How can a small helical protein grip a surface where greasy side chains lie among charged ones and glycine-rich loops? That is the problem posed by this site on a hemoglobin from Gammaproteobacteria, where a binder has to cover nonpolar groups without leaving polar ones short of partners.

The target sequence is: MGKYESPYLALGSDGIKALVDHFYDLMDNAPKYKALREMHAVDLSSVRGKLTDYLIGWMGGPQIYLEKYGSVCMTGPHESFRIGTKERDLWVACMYESMESMDVDDEVQLMLRKPLARLADAVRNTH

The 65-residue minibinder starts as: NPNSPAARARRRAIRAEIARLERELQRKFKQLQKARGDGDAVLAQRLYDEIKAAMQRIFLLVQEL

Backbone model:
Amino acid sequence: MGKYESPYLALGSDGIKALVDHFYDLMDNAPKYKALREMHAVDLSSVRGKLTDYLIGWMGGPQIYLEKYGSVCMTGPHESFRIGTKERDLWVACMYESMESMDVDDEVQLMLRKPLARLADAVRNTH
Amino acid sequence: NPNSPAARARRRAIRAEIARLERELQRKFKQLQKARGDGDAVLAQRLYDEIKAAMQRIFLLVQEL
């Protein structure tokens, strides 16, 4: 099996959910991600589900986000607060740490690093 | 050399193609909604597959930046 065909084939829906769960657990609990956590509502359940659904399709899986929300883009209506370069960098760092903590295969992590950085940059609206 | 004029020109071209594909995704999404509303299952399936392919193509292009 070629590990590089898509991240979805490597992780599956359950693996992507686990990645997002670890990401938000790190954001919630690690002091270095405090600034990033403070940009989110007290209850993370909605954003956790939305990000999971989005990443499944984004990584090559079923288009669950498109079917639920009628869009292929996460940004749009949720631009009500500004995300600076620091918070974008924290988002990326938190996602990378989540992959490392799950022992995601190094090849899969390499596939995802640049696309995740671009995804984070797409939601950034200030410097 | 990632800072050469040729490398920068290549990255600009990649970013432009990504932007073109993103616009195409929005158009195909509208067409998919219409095809489903019209009950055109064959067209709807084709559009769904094209949306997945475009997203995969964007993903691969981003790796080249």

All structures and binding effects here are computed rather than measured. Each mutant is made from, and compared with, the parent sequence, meaning the best design so far. Mutations carry forward only when they improve predicted binding.

## K52S

Binder K52, on the second helix, only grazes target G60, G61 and Q63. After K52S, does the binder attach better than before?

No, it is predicted to attach about as before. S52 still brushes target Q63, and binder L32 gains contact with target L66. The long lysine seems to contribute little, and the parent sequence stays.

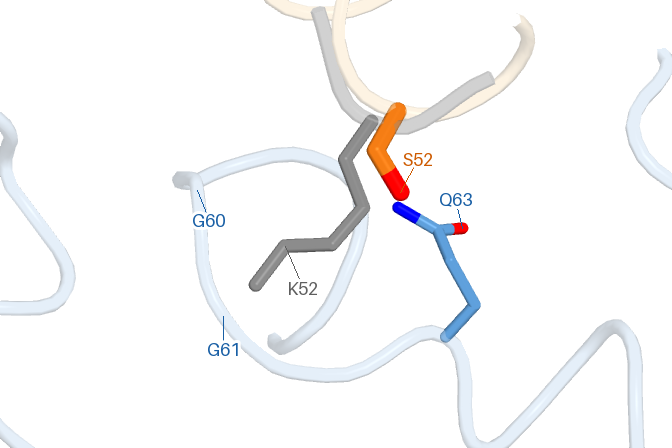
K52S near target G60, G61 and Q63, with the old side chain gray, the new one orange and target residues blue. The close-ups each come from a single predicted structure, whose polar contacts are dashed; the text goes by what most predictions agree on, which may be fewer bonds.

## F59Y and L65A

Binder F59, on the second helix, rests against target P7, W58, L112 and P115, while the binder's terminal L65 skims target K114 and R118. Do F59Y and L65A cost any binding?

Yes, predicted binding falls, and the mutant has no reliable bound position. A hydroxyl may be unwelcome in that nonpolar patch, though the shortened leucine could also be responsible.

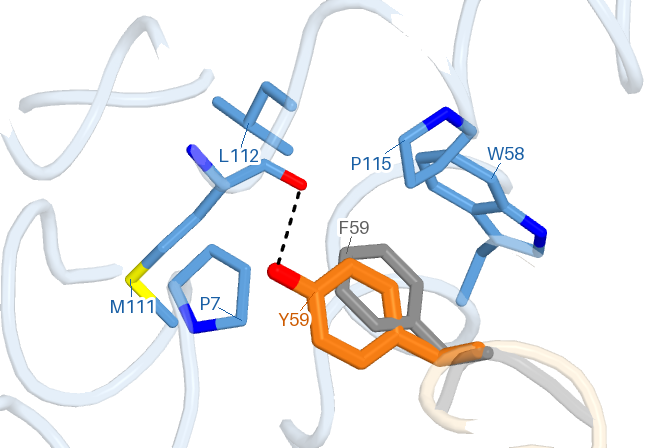
F59Y among target P7, W58, L112 and P115.

## E22W and F29N

On the binder's first helix, E22 forms a salt bridge with target R118, and F29 lies against target L66 and G70. Does a mutant with E22W and F29N bind better or worse than the parent sequence?

Worse; computed binding drops, and its placement is uncertain. Losing a charge pair or making a nonpolar contact polar could each account for this.

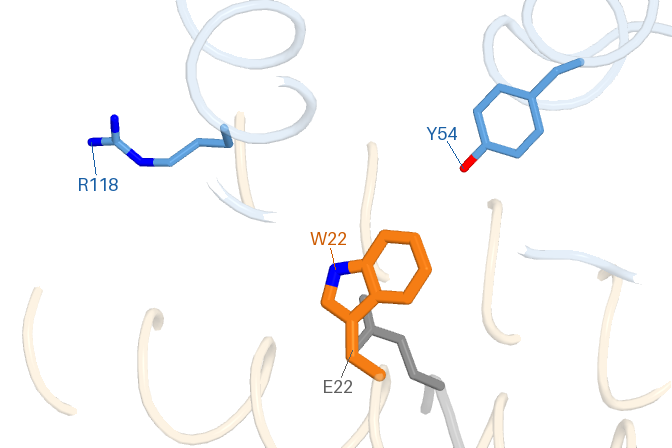
E22W with target Y54 and R118.

## R36K and K52Y

Binder R36, on the first helix, just reaches target E67, and binder K52 lightly meets target G60, G61 and Q63. Would R36K with K52Y help or hurt the interaction?

They are predicted to hurt, and no dependable complex emerges. The faint original contacts do not explain the loss, and neither mutation can be singled out.

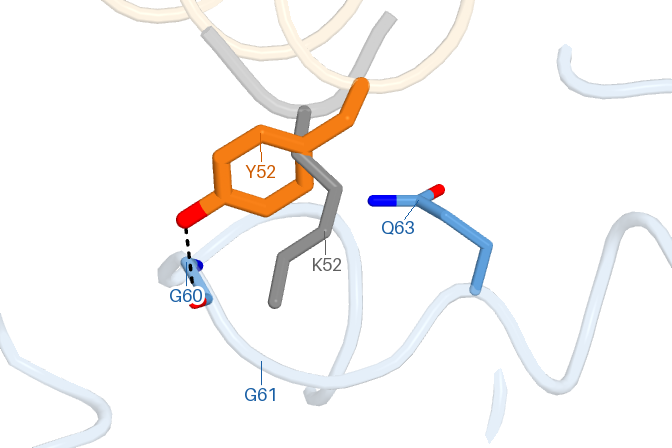
K52Y beside target G60, G61 and Q63.

## V62F

Binder V62, near the end of the second helix, touches target P115 and R118. Does V62F leave binding increased, decreased or unchanged?

Predicted binding is increased, and this mutant becomes the parent sequence. F62 keeps both contacts and adds target W58 and L119, suggesting that the ring fills nonpolar space beyond valine's reach. Binder M55 now meets target W58 too, and binder Q63 gains hydrogen bonds with target M111 and K114. The salt bridge from binder E22 to target R118 is lost.

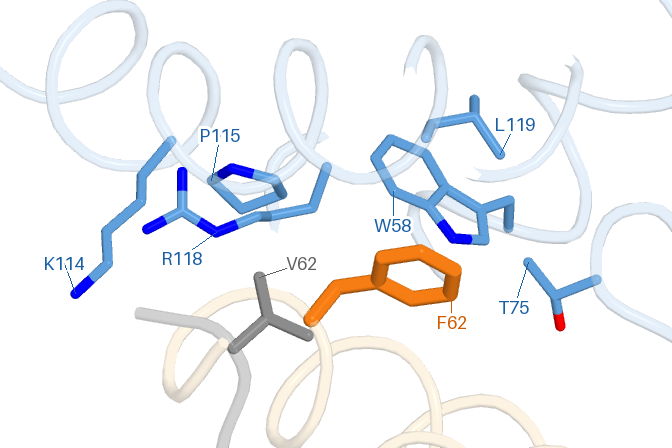
V62F among target W58, P115, R118 and L119.

## E22H

Binder E22 now sits against target V72 and C73. Does the binder attach better after E22H?

Yes, it is predicted to attach better, and E22H joins V62F in the parent sequence. H22 touches only target V72, so added contacts do not explain the gain. Removing a negative charge beside a largely nonpolar stretch of loop may help.

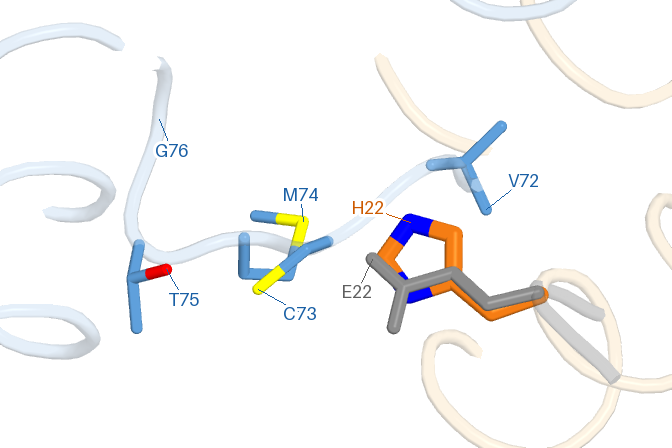
E22H beside target V72, C73 and M74.

## H22M and F29Y

Binder H22 contacts target V72, and binder F29 covers target L66, E67 and G70. Is there a cost to making H22M and F29Y?

Yes, modelled binding weakens. M22 spreads across target V72, C73 and M74, but Y29 loses target E67. Binder I51 leaves target Q63, and binder Q63 loses its hydrogen bond to target K114. These losses may outweigh methionine's wider reach, though the two mutations cannot be separated.

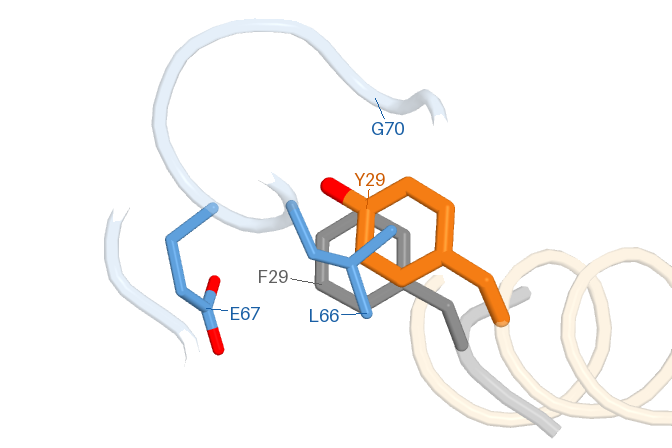
F29Y against target L66, E67 and G70.

## H22M and F62I

Binder H22 meets target V72, while binder F62 nestles among target W58, P115, R118 and L119. If one were choosing what to order, would the H22M and F62I mutant bind better or worse than the parent sequence?

Far worse, by prediction. M22 again spans target V72, C73 and M74, but I62 misses target W58 and L119. Binder I51 also parts from target Q63, and binder Q63 from the backbone of target M111. The missing ring is a plausible cause, though this pair does not isolate it.

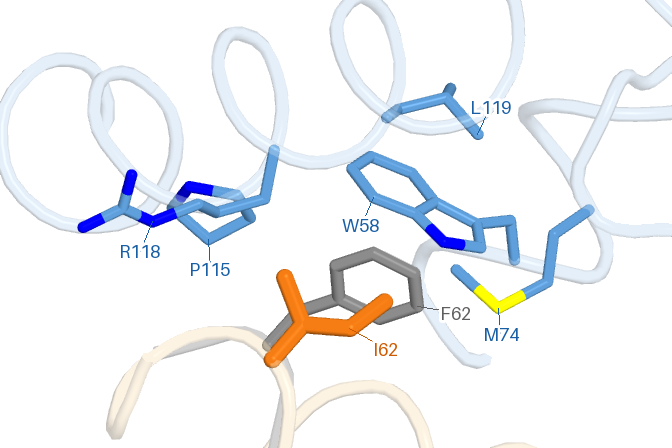
F62I with target W58, P115, R118 and L119.

## F59M

Binder F59 covers target P7, W58, L112 and P115. Would F59M help or hurt?

It hurts predicted binding greatly. M59 keeps the other contacts but loses target L112, and binder Q63 gives up its hydrogen bonds to target M111 and K114. A flexible nonpolar chain apparently cannot fill this patch as a broad, rigid ring does.

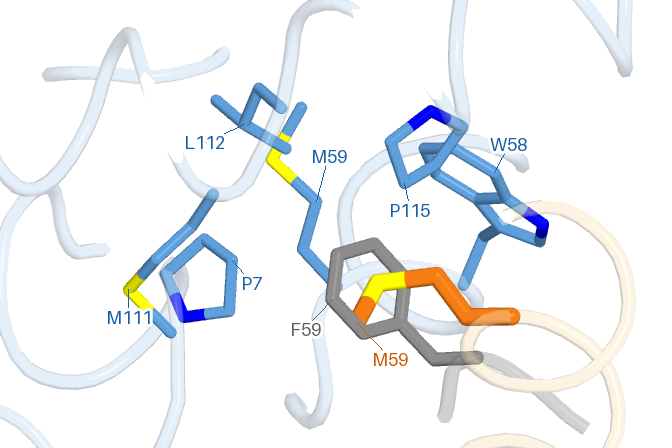
F59M among target P7, W58, L112 and P115.

## F62H

The ring of binder F62 touches target W58, P115, R118 and L119. Is binding increased, decreased or unchanged by F62H?

It is sharply decreased in the prediction. H62 retains only target P115 and R118. Histidine is aromatic too, but smaller and more polar, which probably makes it a poor partner for target W58 and L119.

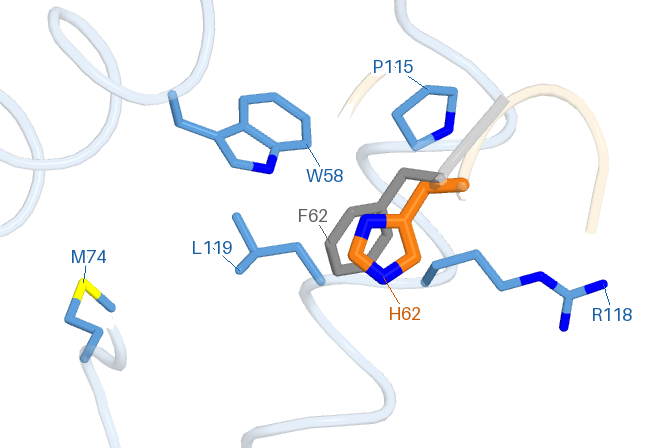
F62H near target W58, P115, R118 and L119.

## M55L

Binder M55, midway along the second helix, contacts target W58, Q63 and V72. Does M55L make the binder attach better?

No, it is predicted to attach much less well, with no trustworthy bound arrangement. Leucine is also nonpolar, so shape may be the issue: its shorter, branched chain may not fit where methionine can bend.

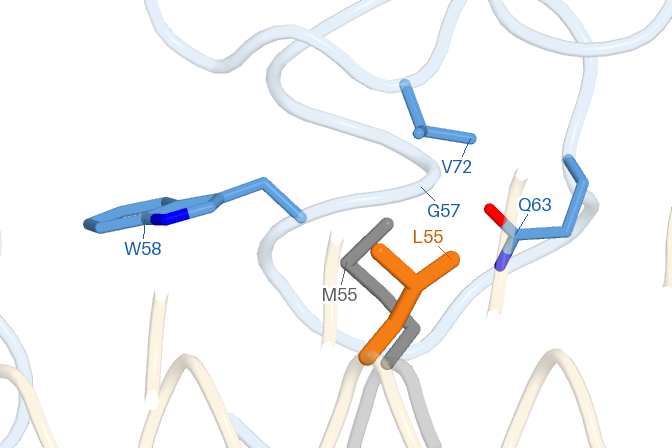
M55L with target G57, W58, Q63 and V72.

## I51S and F59L

On the second helix, binder I51 leans on target Q63 and L66, and binder F59 on target P7, W58, L112 and P115. Do I51S and F59L cost anything?

Yes, the predicted loss is large, and the binder cannot be placed with confidence. Both mutations shrink nonpolar side chains, so either or both may leave gaps at the interface.

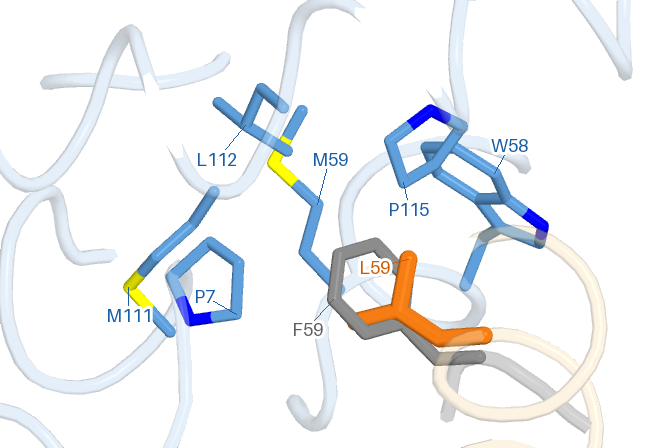
F59L among target P7, W58, L112 and P115.

## F29Y and F62R

Binder F29 lies on target L66, E67 and G70, and binder F62 on target W58, P115, R118 and L119. With F29Y and F62R, is binding better or worse?

Much worse in the calculation, which yields no settled complex. Arginine would bring a positive charge close to target R118 and its nonpolar neighbours, a likely penalty, although the tyrosine may contribute.

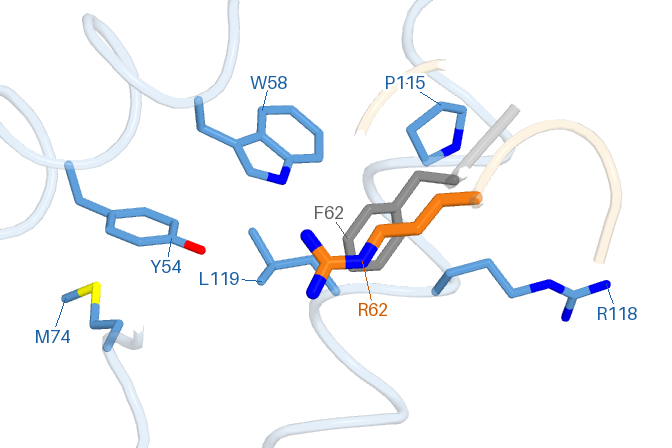
F62R near target W58, P115, R118 and L119.

## L32F

Binder L32, on the first helix, makes only glancing contact with target E67. Would L32F help or hurt the interaction?

It is expected to hurt. F32 finds no lasting contact with the target, so the extra bulk seems to buy nothing. The contacts leave the decline itself unexplained.

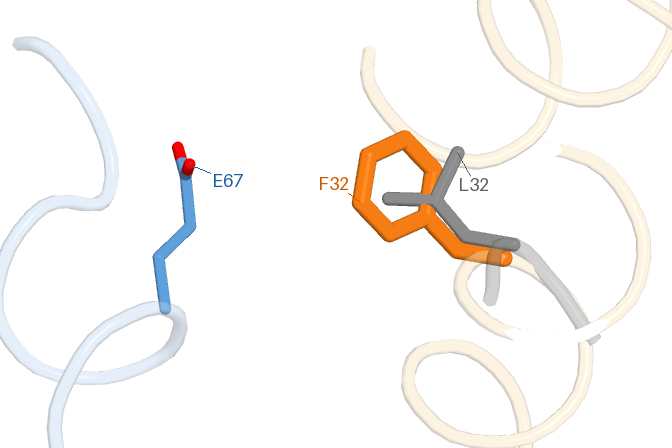
L32F near target E67.

## F62V

Binder F62 spans target W58, P115, R118 and L119. Does F62V, which restores the starting residue, increase binding, decrease it or leave it unchanged?

It greatly decreases predicted binding and leaves the binder's position in doubt. Valine is presumably too short to reach target W58 and L119, and binder H22 does not make up the difference.

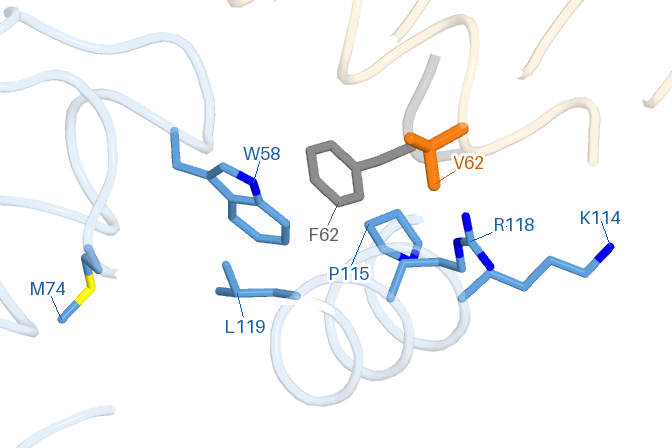
F62V with target W58, P115, R118 and L119.

## I51F and L65Y

Binder I51 touches target Q63 and L66, while binder L65 rests on target R118 and hydrogen-bonds to it through its own backbone. After I51F and L65Y, does the binder attach better?

No, modelled attachment is far weaker. Y65 preserves both interactions with target R118, but F51 keeps only target L66. Binder F29, M55 and Q63 lose their links to target E67, Q63 and K114, respectively. A bulky F51 may shift the helices, though a role for Y65 cannot be excluded.

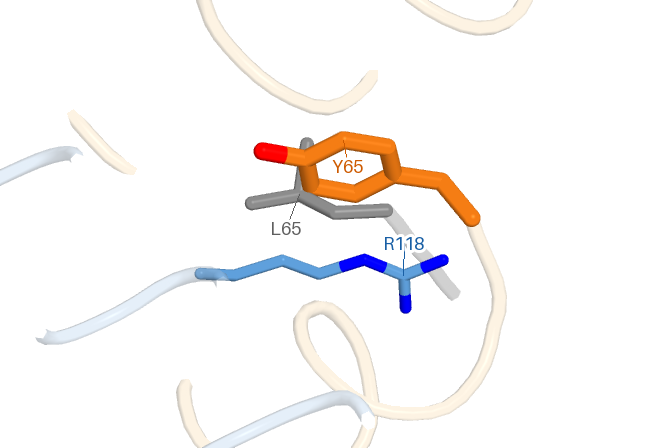
L65Y beside target R118.

## F59R

Binder F59 occupies the patch formed by target P7, W58, L112 and P115. Does F59R carry a cost in binding?

Yes, a heavy predicted cost, and no credible bound structure results. These nonpolar neighbours probably offer too little to compensate for stripping water from a charged arginine.

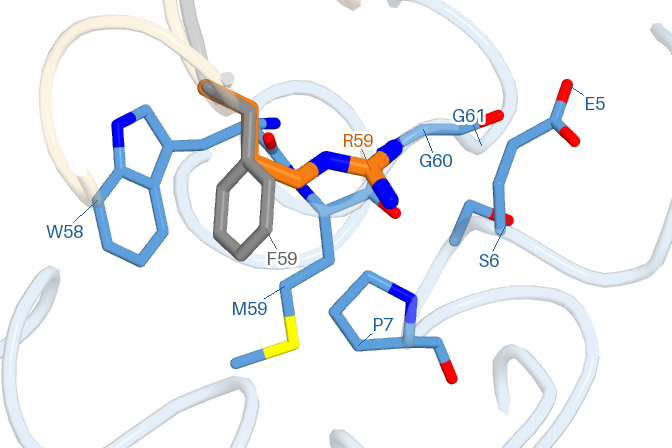
F59R, laid onto the parent sequence's pose, near target P7, W58 and M59.

## F29V

Binder F29 contacts target L66, E67 and G70. Does the F29V mutant bind better or worse than the parent sequence?

Neither; predicted binding is about the same, so F29 stays. V29 touches target L66 and V72. Binder K52 gains target Q63 as binder I51 loses it, binder M55 trades target W58 for Y54, and binder H22 leaves target V72. A smaller nonpolar residue seems sufficient, perhaps because these shifts offset each other.

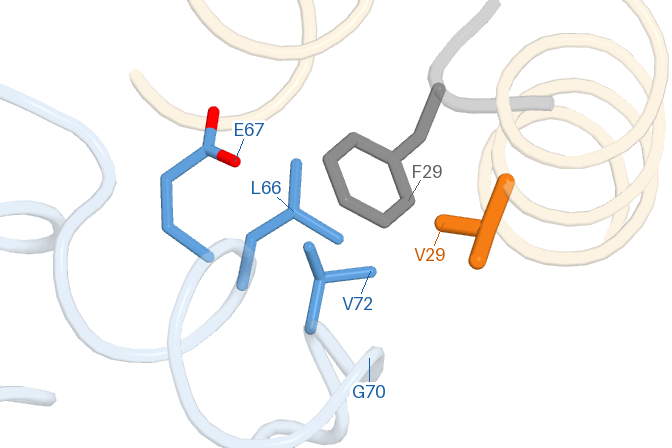
F29V with target L66, E67, G70 and V72.

## Q56F and Q63A

On the second helix, binder Q56 scarcely reaches target E5. Binder Q63 touches target P115, hydrogen-bonds to the backbone of target M111, and bonds through its own backbone to target K114. Would Q56F with Q63A help or hurt?

They help in the prediction, and both enter the parent sequence. F56 lies against target S6, P7, M59 and G60, and binder F59 adds target M59. A63 keeps target P115 but neither hydrogen bond. The new ring's packing may outweigh those bonds, though neither mutation is tested alone.

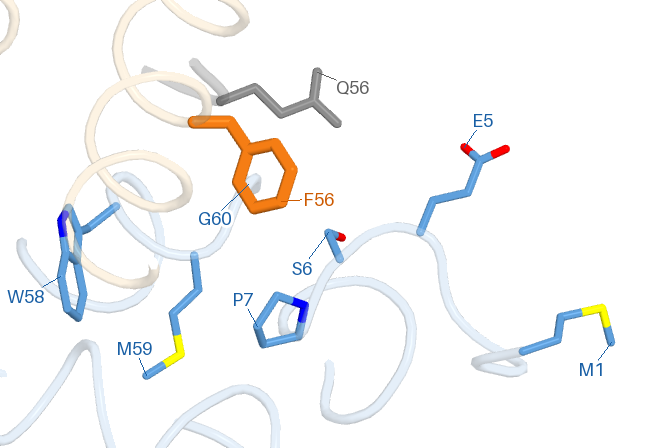
Q56F among target E5, S6, P7, M59 and G60.

## What does this target want from a binder?

The best design carries E22H, Q56F, V62F and Q63A. It is predicted to bind far better than the start, with a confidently modelled interface.

Its sequence is: NPNSPAARARRRAIRAEIARLHRELQRKFKQLQKARGDGDAVLAQRLYDEIKAAMFRIFLLFAEL

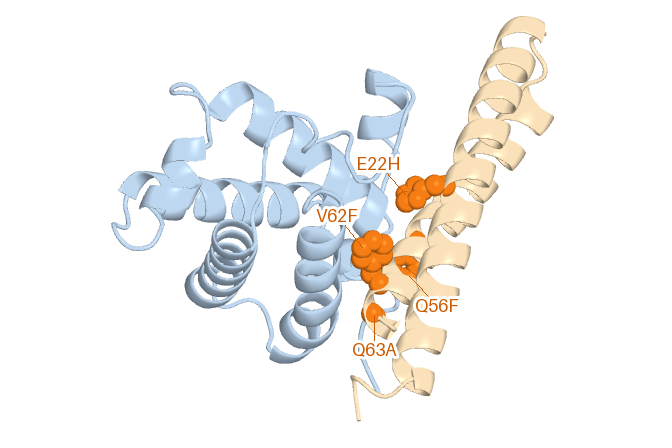
The whole final complex, with the target pale blue, the binder pale orange and side chains that differ from the start as orange spheres.

The predictions favor a nonpolar face on the binder's second helix, gathered around target W58 and P115. Phenylalanine is the preferred residue among those tried at binder positions 59 and 62, where it reaches target L112 and L119, respectively. Methionine suits binder position 55 much better than leucine. Phenylalanine at 56, together with alanine at 63, is also favored and extends this face toward target P7 and M59. Binder I51 seems worth keeping, although it is only changed alongside other mutations.

On the binder's first helix, the predictions prefer histidine to glutamate at 22, beside target V72, and accept either phenylalanine or valine at 29, against target L66. They argue against smaller, more polar or charged replacements for binder F59 and F62, and against bulk that finds no partner, as with phenylalanine at binder position 32.